Side-chain replacements in an antibody Fv modelled against a VbhA antitoxin domain

A loop tyrosine, met by aromatic side chains from both antibody chains, is the most distinctive residue of this site on the antitoxin VbhA domain-containing protein from Antrihabitans stalactiti. All structures and outcomes described here are model predictions rather than experimental results.

Target sequence: MPTVKELMQQLAAGELTVEQVCEVMRTKTPRAIPTSREWPDENDARAYDDDSLIHLGHANAMGRITDEEYDRIAAAFGAG

Starting Fv: VH: QVQLVQSGAEVKKPGASVKVSCKASGYTSTDDIISWVRQAPGQGLEWMGVIDDEGSTKYAQKLQGRVTMTTDTSTSTAYMELRSLRSDDTAVYYCARDFLGLPFVWGQGTTVTVSS VL: DIQMTQSPSSLSASVGDRVTITCRASEDTYNELSWYQQKPGKAPKLLIYAADILITGVPSRFSGSGSGTDFTLTISSLQPEDFATYYCQQYVRRNTFGQGTKLEIK

Predicted structure:
Amino acid sequence: MPTVKELMQQLAAGELTVEQVCEVMRTKTPRAIPTSREWPDENDARAYDDDSLIHLGHANAMGRITDEEYDRIAAAFGAG
Amino acid sequence: QVQLVQSGAEVKKPGASVKVSCKASGYTSTDDIISWVRQAPGQGLEWMGVIDDEGSTKYAQKLQGRVTMTTDTSTSTAYMELRSLRSDDTAVYYCARDFLGLPFVWGQGTTVTVSS
Amino acid sequence: DIQMTQSPSSLSASVGDRVTITCRASEDTYNELSWYQQKPGKAPKLLIYAADILITGVPSRFSGSGSGTDFTLTISSLQPEDFATYYCQQYVRRNTFGQGTKLEIK
Repeated sequence: MPTVKELMQQLAAGELTVEQVCEVMRTKTPRAIPTSREWPDENDARAYDDDSLIHLGHANAMGRITDEEYDRIAAAFGAG
Repeated sequence: QVQLVQSGAEVKKPGASVKVSCKASGYTSTDDIISWVRQAPGQGLEWMGVIDDEGSTKYAQKLQGRVTMTTDTSTSTAYMELRSLRSDDTAVYYCARDFLGLPFVWGQGTTVTVSS
Repeated sequence: DIQMTQSPSSLSASVGDRVTITCRASEDTYNELSWYQQKPGKAPKLLIYAADILITGVPSRFSGSGSGTDFTLTISSLQPEDFATYYCQQYVRRNTFGQGTKLEIK
């Protein structure tokens, strides 16, 4: 099952449609963000894993998905 | 310990350009995402843009056409160039190490004063 | 266009007071909201991310709460070193900051 990060890569590459991304997103279980006792060092800020919504925000910030596409994909996360 | 060290203060005239550097020290990383944020005197924080670890950029719409962000991975240095300066570009310019939209380590800031 | 509106724009309080600063987003943030502290002449410092998770080393008197669109930063017992301007930020999409809240110590 591709991660949210991988889905954004595949969408940007034209390998999936937004609807296909949403279908996979519906099968996912959103996880509680782990409480970090400390940040990783400044080289590794992985407070979020590859299977989290932060990757949608990055894709949007880089202009790879629209606000509407963001909302559709985010609404699908764990909806299934 | 990672630090972002920015170039020194600049005084410029309207119409000139400025290029601010932002050097990461204490590590080498191929995954660095750098955002740039500025703050005019007495004002809030204004996002300027971002450059990702592959060199792709996105700029604030208001600055599109006047700003260029680049990186030199061999020196772990990011650059922000702002052209056609106006007096309302007077600000402190910050670079920040960005975690997927979340700036978490900030440079010390570079004061740019644009005056005639 | 997720607009972030902070309240109040400024406030004065005494050492030992409980201080509350609010942040309202124009759209759901999915709790991807952070708080920064900025002291005069210094860069912003990240205090809280994911609405309520404290960065290591930030004093426990700081806390974040709220969800969705309405968020609060609380300082439970104000110290002299806490005078600063505080910003909320959403990192849902196209990162925007609130306009800031200046906290002055009486």

Binder residues carry the prefix H: (heavy chain) or L: (light chain), and target residues have none. Numbering is sequential along each chain and follows no antibody scheme. The loop tyrosine is Tyr48. Beside it lies a helical surface running from Leu53 to Met62, followed by Arg64 in a loop and a helix bearing Asp67, Tyr70 and Asp71. Each variant is built on and compared with the current lead, initially the starting Fv.

(1) The H:Phe99Tyr + L:Ile53Thr variant shows essentially unchanged predicted binding. In CDR-H3, H:Phe99 rests against Ala45, Tyr48 and Ile54. Tyrosine keeps these contacts, reaches Arg46 and adds a hydrogen bond to the Tyr48 backbone. In CDR-L2, the smaller threonine gives up the contact of L:Ile53 with Ile33. A gain and a loss may cancel, and the starting Fv remains the lead.

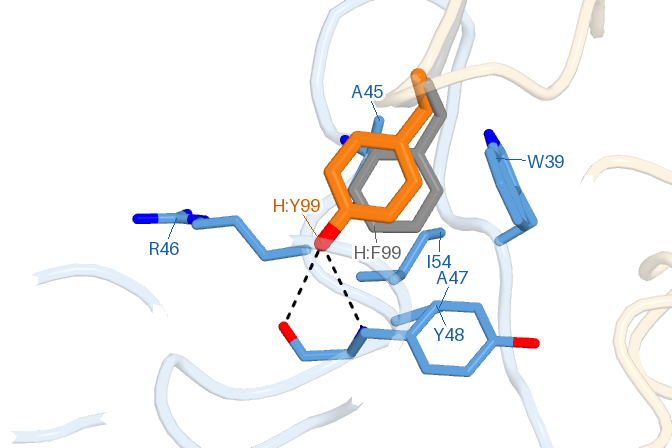
H:Phe99Tyr near Ala45, Arg46, Tyr48 and Ile54, with the old side chain in gray, the new one in orange and target residues in blue. These views use one predicted model apiece and draw its polar contacts as dashes; the discussion ignores those that don't recur across predictions.

(2) For H:Lys58Asn + H:Phe99Tyr, the predicted binding is improved relative to the current lead. H:Lys58 in CDR-H2 lies against Ala61 and Met62, and the shorter asparagine does the same while hydrogen-bonding to the Ala61 backbone. H:Tyr99 again bonds to the Tyr48 backbone, now packing against Arg46 and Tyr48 rather than Ala45 and Ile54. Satisfying exposed backbone groups plausibly helps, although neither replacement is tested alone. Both are carried forward.

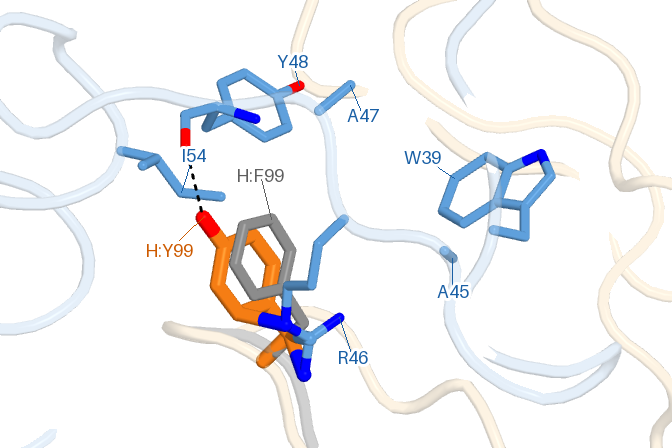
H:Phe99Tyr beside the target segment from Ala45 to Tyr48, with Trp39 and Ile54.

(3) H:Asp98Glu + H:Leu100Val is predicted to make the Fv bind worse. Neither acid at CDR-H3 position 98 contacts the target consistently. H:Val100 touches Ile54 and His58 just as leucine does, while L:Tyr49 shifts from Trp39 to Pro40. These contacts do not explain the decline, though the shorter, β-branched valine may fill the space less well. The lead is retained.

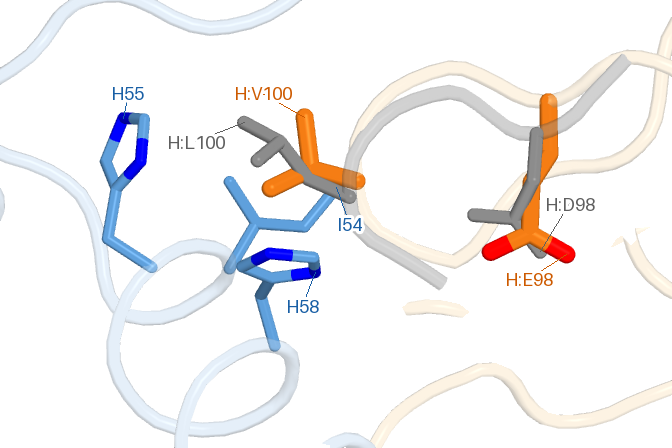
H:Leu100Val and H:Asp98Glu, shown with Ile54, His55 and His58.

(4) The light chain receives L:Tyr30Phe + L:Ala50Ile, and the computed outcome is a decline in binding. Phenylalanine in CDR-L1 preserves the packing of L:Tyr30 against Leu53 and Tyr70. In CDR-L2, L:Ala50 only grazes Ile33 and Tyr48, whereas isoleucine sits against Tyr48. The contacts offer no clear cause for the loss, and neither replacement is kept.

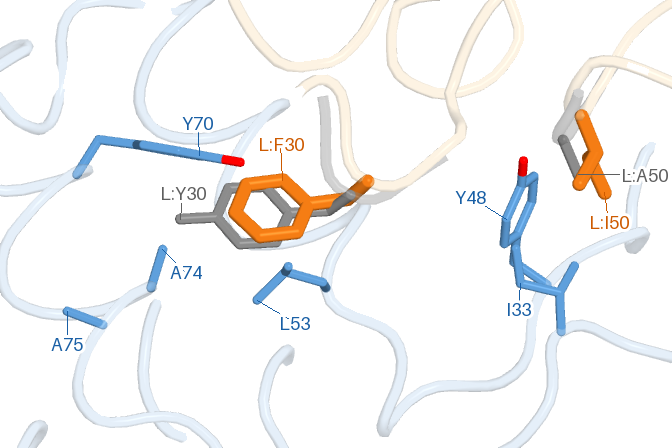
L:Tyr30Phe and L:Ala50Ile, shown with Ile33, Tyr48, Leu53 and Tyr70.

(5) The H:Val50Met + H:Tyr99Val variant shows greatly reduced predicted binding. Methionine extends the CDR-H2 contact with Met62 to Ala61. H:Val99, however, touches only Ala45, losing the packing against Arg46 and Tyr48 and the backbone hydrogen bond. L:Glu32 also loses its packing and backbone hydrogen bond at Ile54. Removing the ring probably unsettles the centre of the interface, though the methionine may contribute. The lead stands.

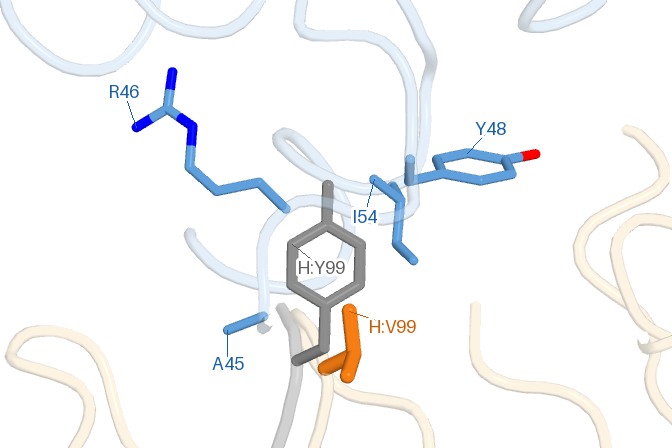
H:Tyr99Val, shown with Ala45, Arg46, Tyr48 and Ile54.

(6) With H:Asp52Asn + H:Leu100Lys, modelled binding is much weaker than that of the current lead. In the lead, H:Asp52 of CDR-H2 touches Met62 and forms a salt bridge with Arg64, while H:Leu100 covers Ile54 and His58. The variant cannot be placed reliably on the target, so its contacts are unknown. Neutralising the acid and putting a charge against a nonpolar patch could each be costly. Both replacements are discarded.

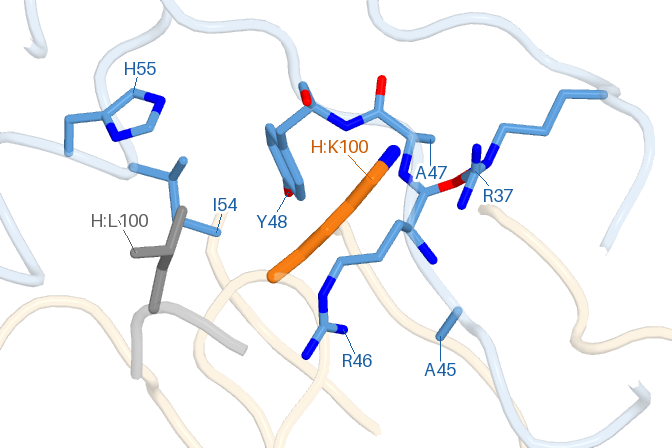
H:Leu100Lys, with the variant superimposed on the earlier design's pose, near Tyr48, Ile54 and His55.

(7) H:Val105Met + L:Tyr49Arg is expected to make the Fv bind far worse. H:Val105 has no stable target contact, and methionine merely brushes Glu42. The framework residue L:Tyr49 lies against Trp39 and Ala47, whereas arginine keeps Trp39, loses Ala47 and hydrogen-bonds to Tyr48. H:Tyr99 meanwhile loses Arg46 and moves its backbone bond from Tyr48 to Ala45, and H:Phe104 leaves Ala45. The new polar contacts seem to come at the expense of the fit around this loop, and the lead is unchanged.

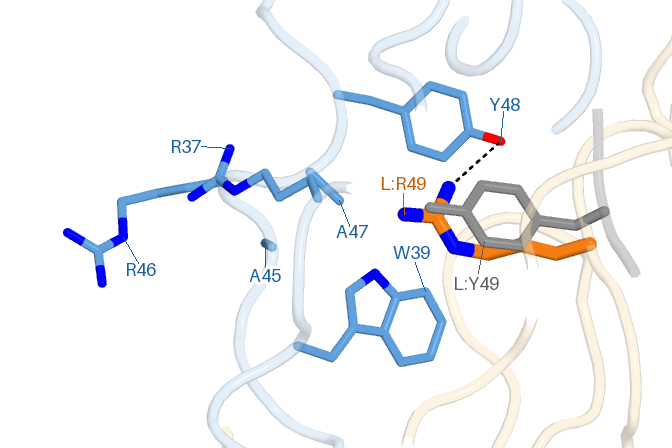
L:Tyr49Arg, shown with Trp39, Ala47 and Tyr48.

(8) The next change is H:Val105Gly + L:Arg93Leu, and the predicted result is weaker binding. Glycine, like valine, makes no lasting contact from H:105. In CDR-L3, L:Arg93 lies along Asn60, Asp67 and Tyr70 and forms salt bridges with Asp67 and Asp71. Leucine still touches Asn60 and Tyr70 but cannot pair with the acids. That loss is the likelier cause, although glycine may also loosen CDR-H3. Neither is carried forward.

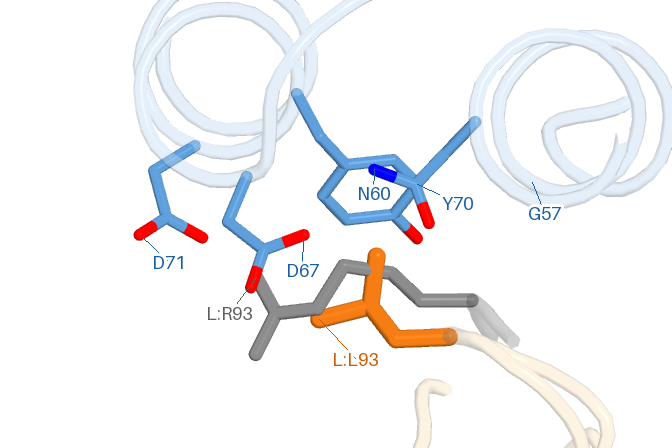
L:Arg93Leu, shown with Asn60, Asp67, Tyr70 and Asp71.

(9) The H:Leu100Phe + L:Tyr91Trp variant shows reduced predicted binding. It also adopts a different pose. H:Phe100 leaves Ile54 and His58 for Ile33, Tyr48, Asp51 and Ser52, with backbone hydrogen bonds involving Asp49 and Ser52. L:Tyr91 of CDR-L3 packs against Tyr48 and Ile54 and hydrogen-bonds to Tyr48, but tryptophan touches only Leu53. The larger rings may not fit together around Ile54 in the original pose. The lead is kept.

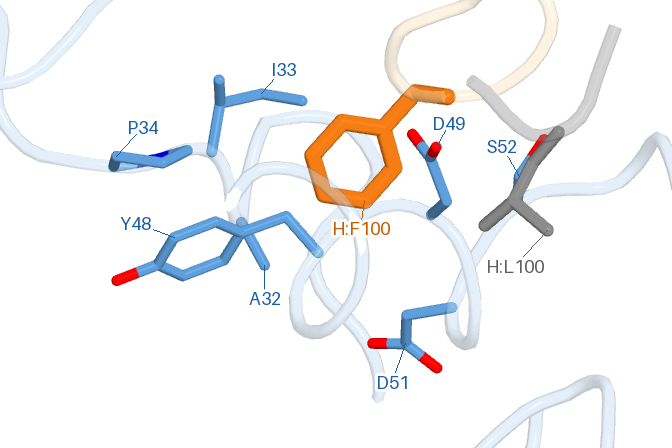
H:Leu100Phe, with the old binder superimposed on the new pose, near Ile33, Tyr48, Asp49, Asp51 and Ser52.

(10) For H:Asp52Thr + L:Tyr91Asn, computed binding falls far below that of the current lead. Threonine retains Met62 but loses the salt bridge to Arg64. Asparagine scarcely reaches Ile54 and makes none of the tyrosine's contacts with Tyr48. L:Glu32 switches its hydrogen bond from the Ile54 backbone to Tyr48, and H:Phe104 loses Ala45. The missing charge and the missing ring are both plausible causes, and the variant is set aside.

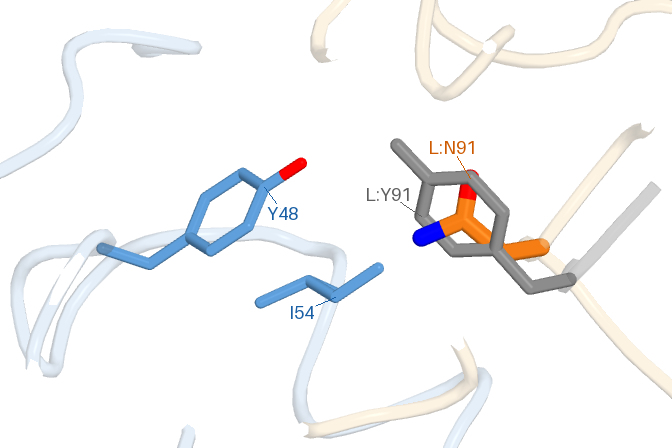
L:Tyr91Asn, shown with Tyr48 and Ile54.

(11) H:Asn58Met + L:Arg94His is predicted to make the Fv bind less well. Methionine covers Ala61, Met62 and Gly63, but its side chain cannot reproduce the hydrogen bond to the Ala61 backbone. In CDR-L3, L:Arg94 has a backbone hydrogen bond with Asn60 and a salt bridge with Asp67, while histidine hydrogen-bonds to both. Extra packing and neutral bonds apparently do not repay what is lost, so the lead stays.

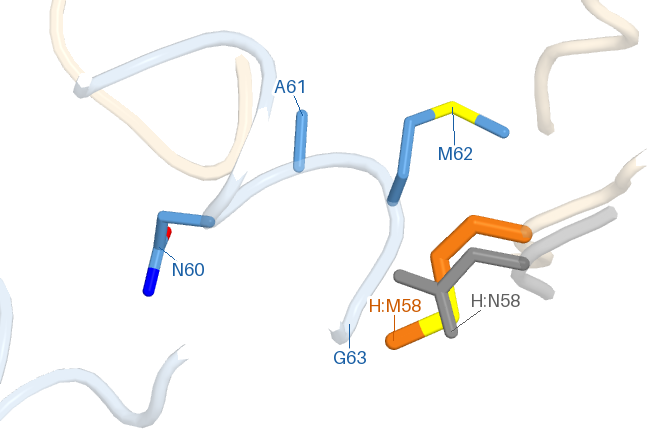
H:Asn58Met, shown with Asn60, Ala61, Met62 and Gly63.

(12) The end of CDR-H3 receives H:Phe104Ile + H:Val105Phe, and the modelled outcome is no appreciable change in binding. H:Phe104 touches Ala45, whereas isoleucine touches Trp39, and H:105 still has no stable contact. Elsewhere, H:Asp31 gains a salt bridge with Lys5. This edge of the interface appears to tolerate a hydrophobic exchange, but the pair is not adopted.

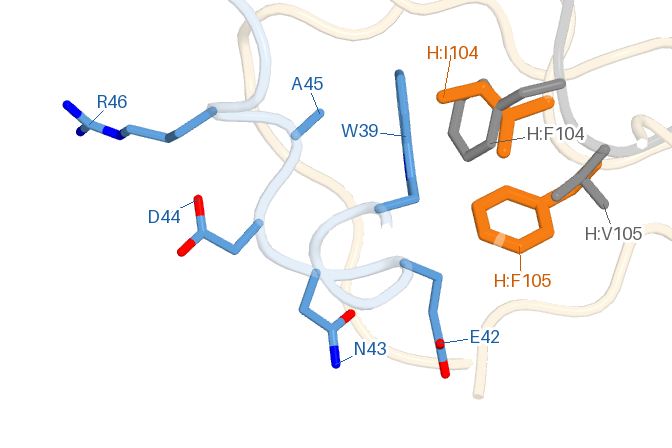
H:Phe104Ile and H:Val105Phe, shown with Trp39, Glu42 and Ala45.

(13) The H:Tyr99Glu + L:Glu32Ile variant shows sharply reduced predicted binding. Like valine before it, H:Glu99 reaches only Ala45 and gives up Arg46, Tyr48 and the backbone bond. In CDR-L1, isoleucine packs against Leu53 and Ile54 but lacks the glutamate's hydrogen bond to the Ile54 backbone. H:Phe104, L:Val92 and L:Arg93 also lose contacts, which suggests loosening across the interface. The lead is retained.

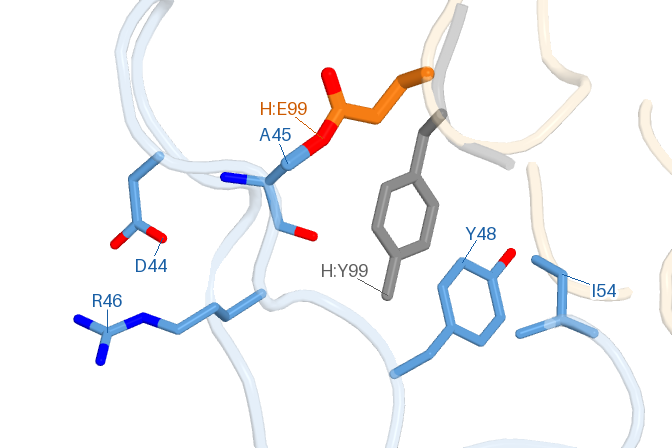
H:Tyr99Glu, shown with Ala45, Arg46, Tyr48 and Ile54.

(14) With H:Thr30Glu + L:Val92Ala, predicted binding is improved relative to the current lead. H:Thr30 in CDR-H1 has no stable contact, but glutamate forms a salt bridge with Lys5, as does the neighbouring H:Asp31. In CDR-L3, the packing of L:Val92 against Tyr70 gives way to a backbone hydrogen bond between L:Ala92 and Tyr70, perhaps because the smaller side chain permits a closer approach. H:Ile33 gains Met62, while H:Asn58 loses its packing on Ala61. Either replacement could account for the gain, and both enter the new lead.

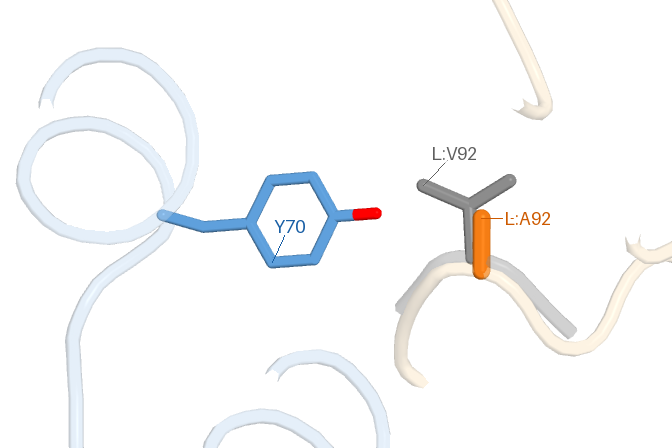
L:Val92Ala, shown with Tyr70.

(15) H:Gly101Asp + L:Glu32Leu is expected to make the Fv bind worse. Glycine in CDR-H3 has no stable contact, whereas aspartate packs against His58 and hydrogen-bonds to its side chain and backbone. L:Leu32 touches Tyr48 and Ile54 but, like isoleucine, forfeits the bond to the Ile54 backbone. Contacts of H:Asp31 with Lys5, H:Ile33 with Met62 and L:Tyr49 with Ala47 also disappear. These losses seem to outweigh the gains at His58 and, elsewhere, at Asn60 and Ala61. The lead is unchanged.

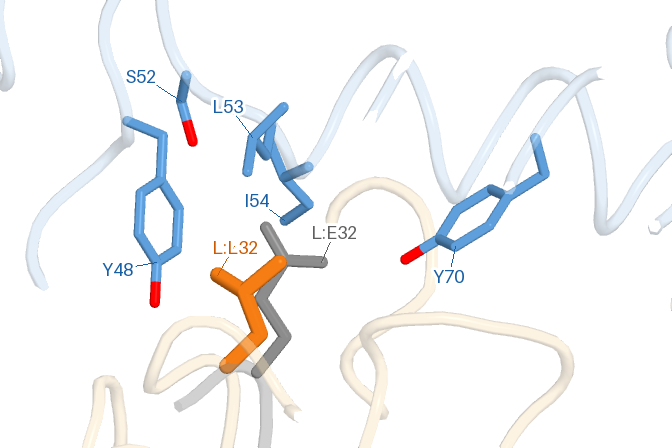
L:Glu32Leu, shown with Tyr48, Leu53 and Ile54.

(16) The Fv receives H:Tyr27Leu + L:Arg93Tyr, and the computed outcome is a decline in binding. H:Tyr27 in CDR-H1 only skims Asp44 and Arg46, and leucine makes no consistent contact. L:Tyr93 keeps Asn60 and Tyr70 and adds packing against Asp67 and Asp71, but exchanges the Asp71 salt bridge for a hydrogen bond. As with leucine at L:93, a neutral side chain appears to suit this acidic surface less well, though an effect at H:27 cannot be excluded. Neither replacement is kept.

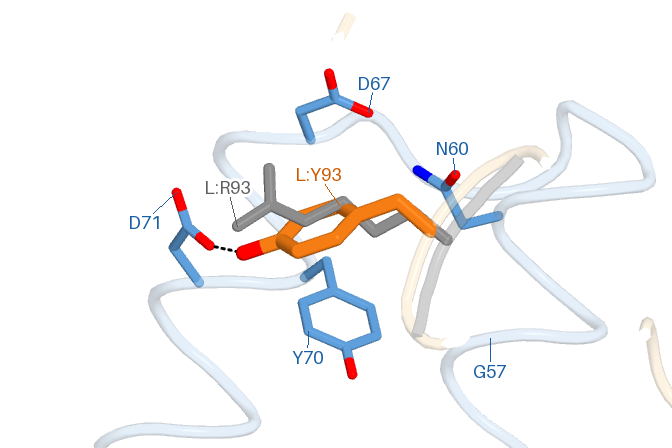
L:Arg93Tyr, shown with Asn60, Asp67, Tyr70 and Asp71.

The best design overall is variant 14, which differs from the start by H:Thr30Glu + H:Lys58Asn + H:Phe99Tyr + L:Val92Ala. It is predicted to bind far better than the starting Fv, with moderate confidence in the modelled interface.

Final Fv: VH: QVQLVQSGAEVKKPGASVKVSCKASGYTSEDDIISWVRQAPGQGLEWMGVIDDEGSTNYAQKLQGRVTMTTDTSTSTAYMELRSLRSDDTAVYYCARDYLGLPFVWGQGTTVTVSS VL: DIQMTQSPSSLSASVGDRVTITCRASEDTYNELSWYQQKPGKAPKLLIYAADILITGVPSRFSGSGSGTDFTLTISSLQPEDFATYYCQQYARRNTFGQGTKLEIK

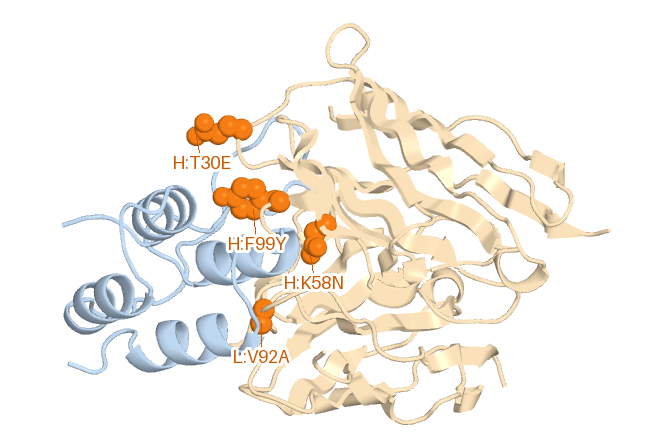
The final complex, with the target in pale blue, the binder in pale orange and side chains that differ from the start as orange spheres.

Because replacements come in pairs, the preferences at single positions are inferences. At the centre, the predictions favor tyrosines at H:99, L:91 and L:49 around Tyr48, with leucine at H:100 over Ile54 and His58. They also favor polar groups that meet the target backbone: H:Tyr99 at Tyr48, L:Glu32 at Ile54 and H:Asn58 at Ala61. A small residue at L:92 fits beside Tyr70. Around this core, the favored designs match charges, with acids at H:30 and H:31 for Lys5, aspartate at H:52 for Arg64, and arginines at L:93 and L:94 near Asp67 and Asp71.

The predictions disfavor pairs that remove the central rings, enlarge H:100 and L:91 together, put lysine at H:100 or neutralise H:52 or L:93. Exchanging a bond to the target backbone for hydrophobic contact, as at L:32 and H:58, also accompanies weaker modelled binding.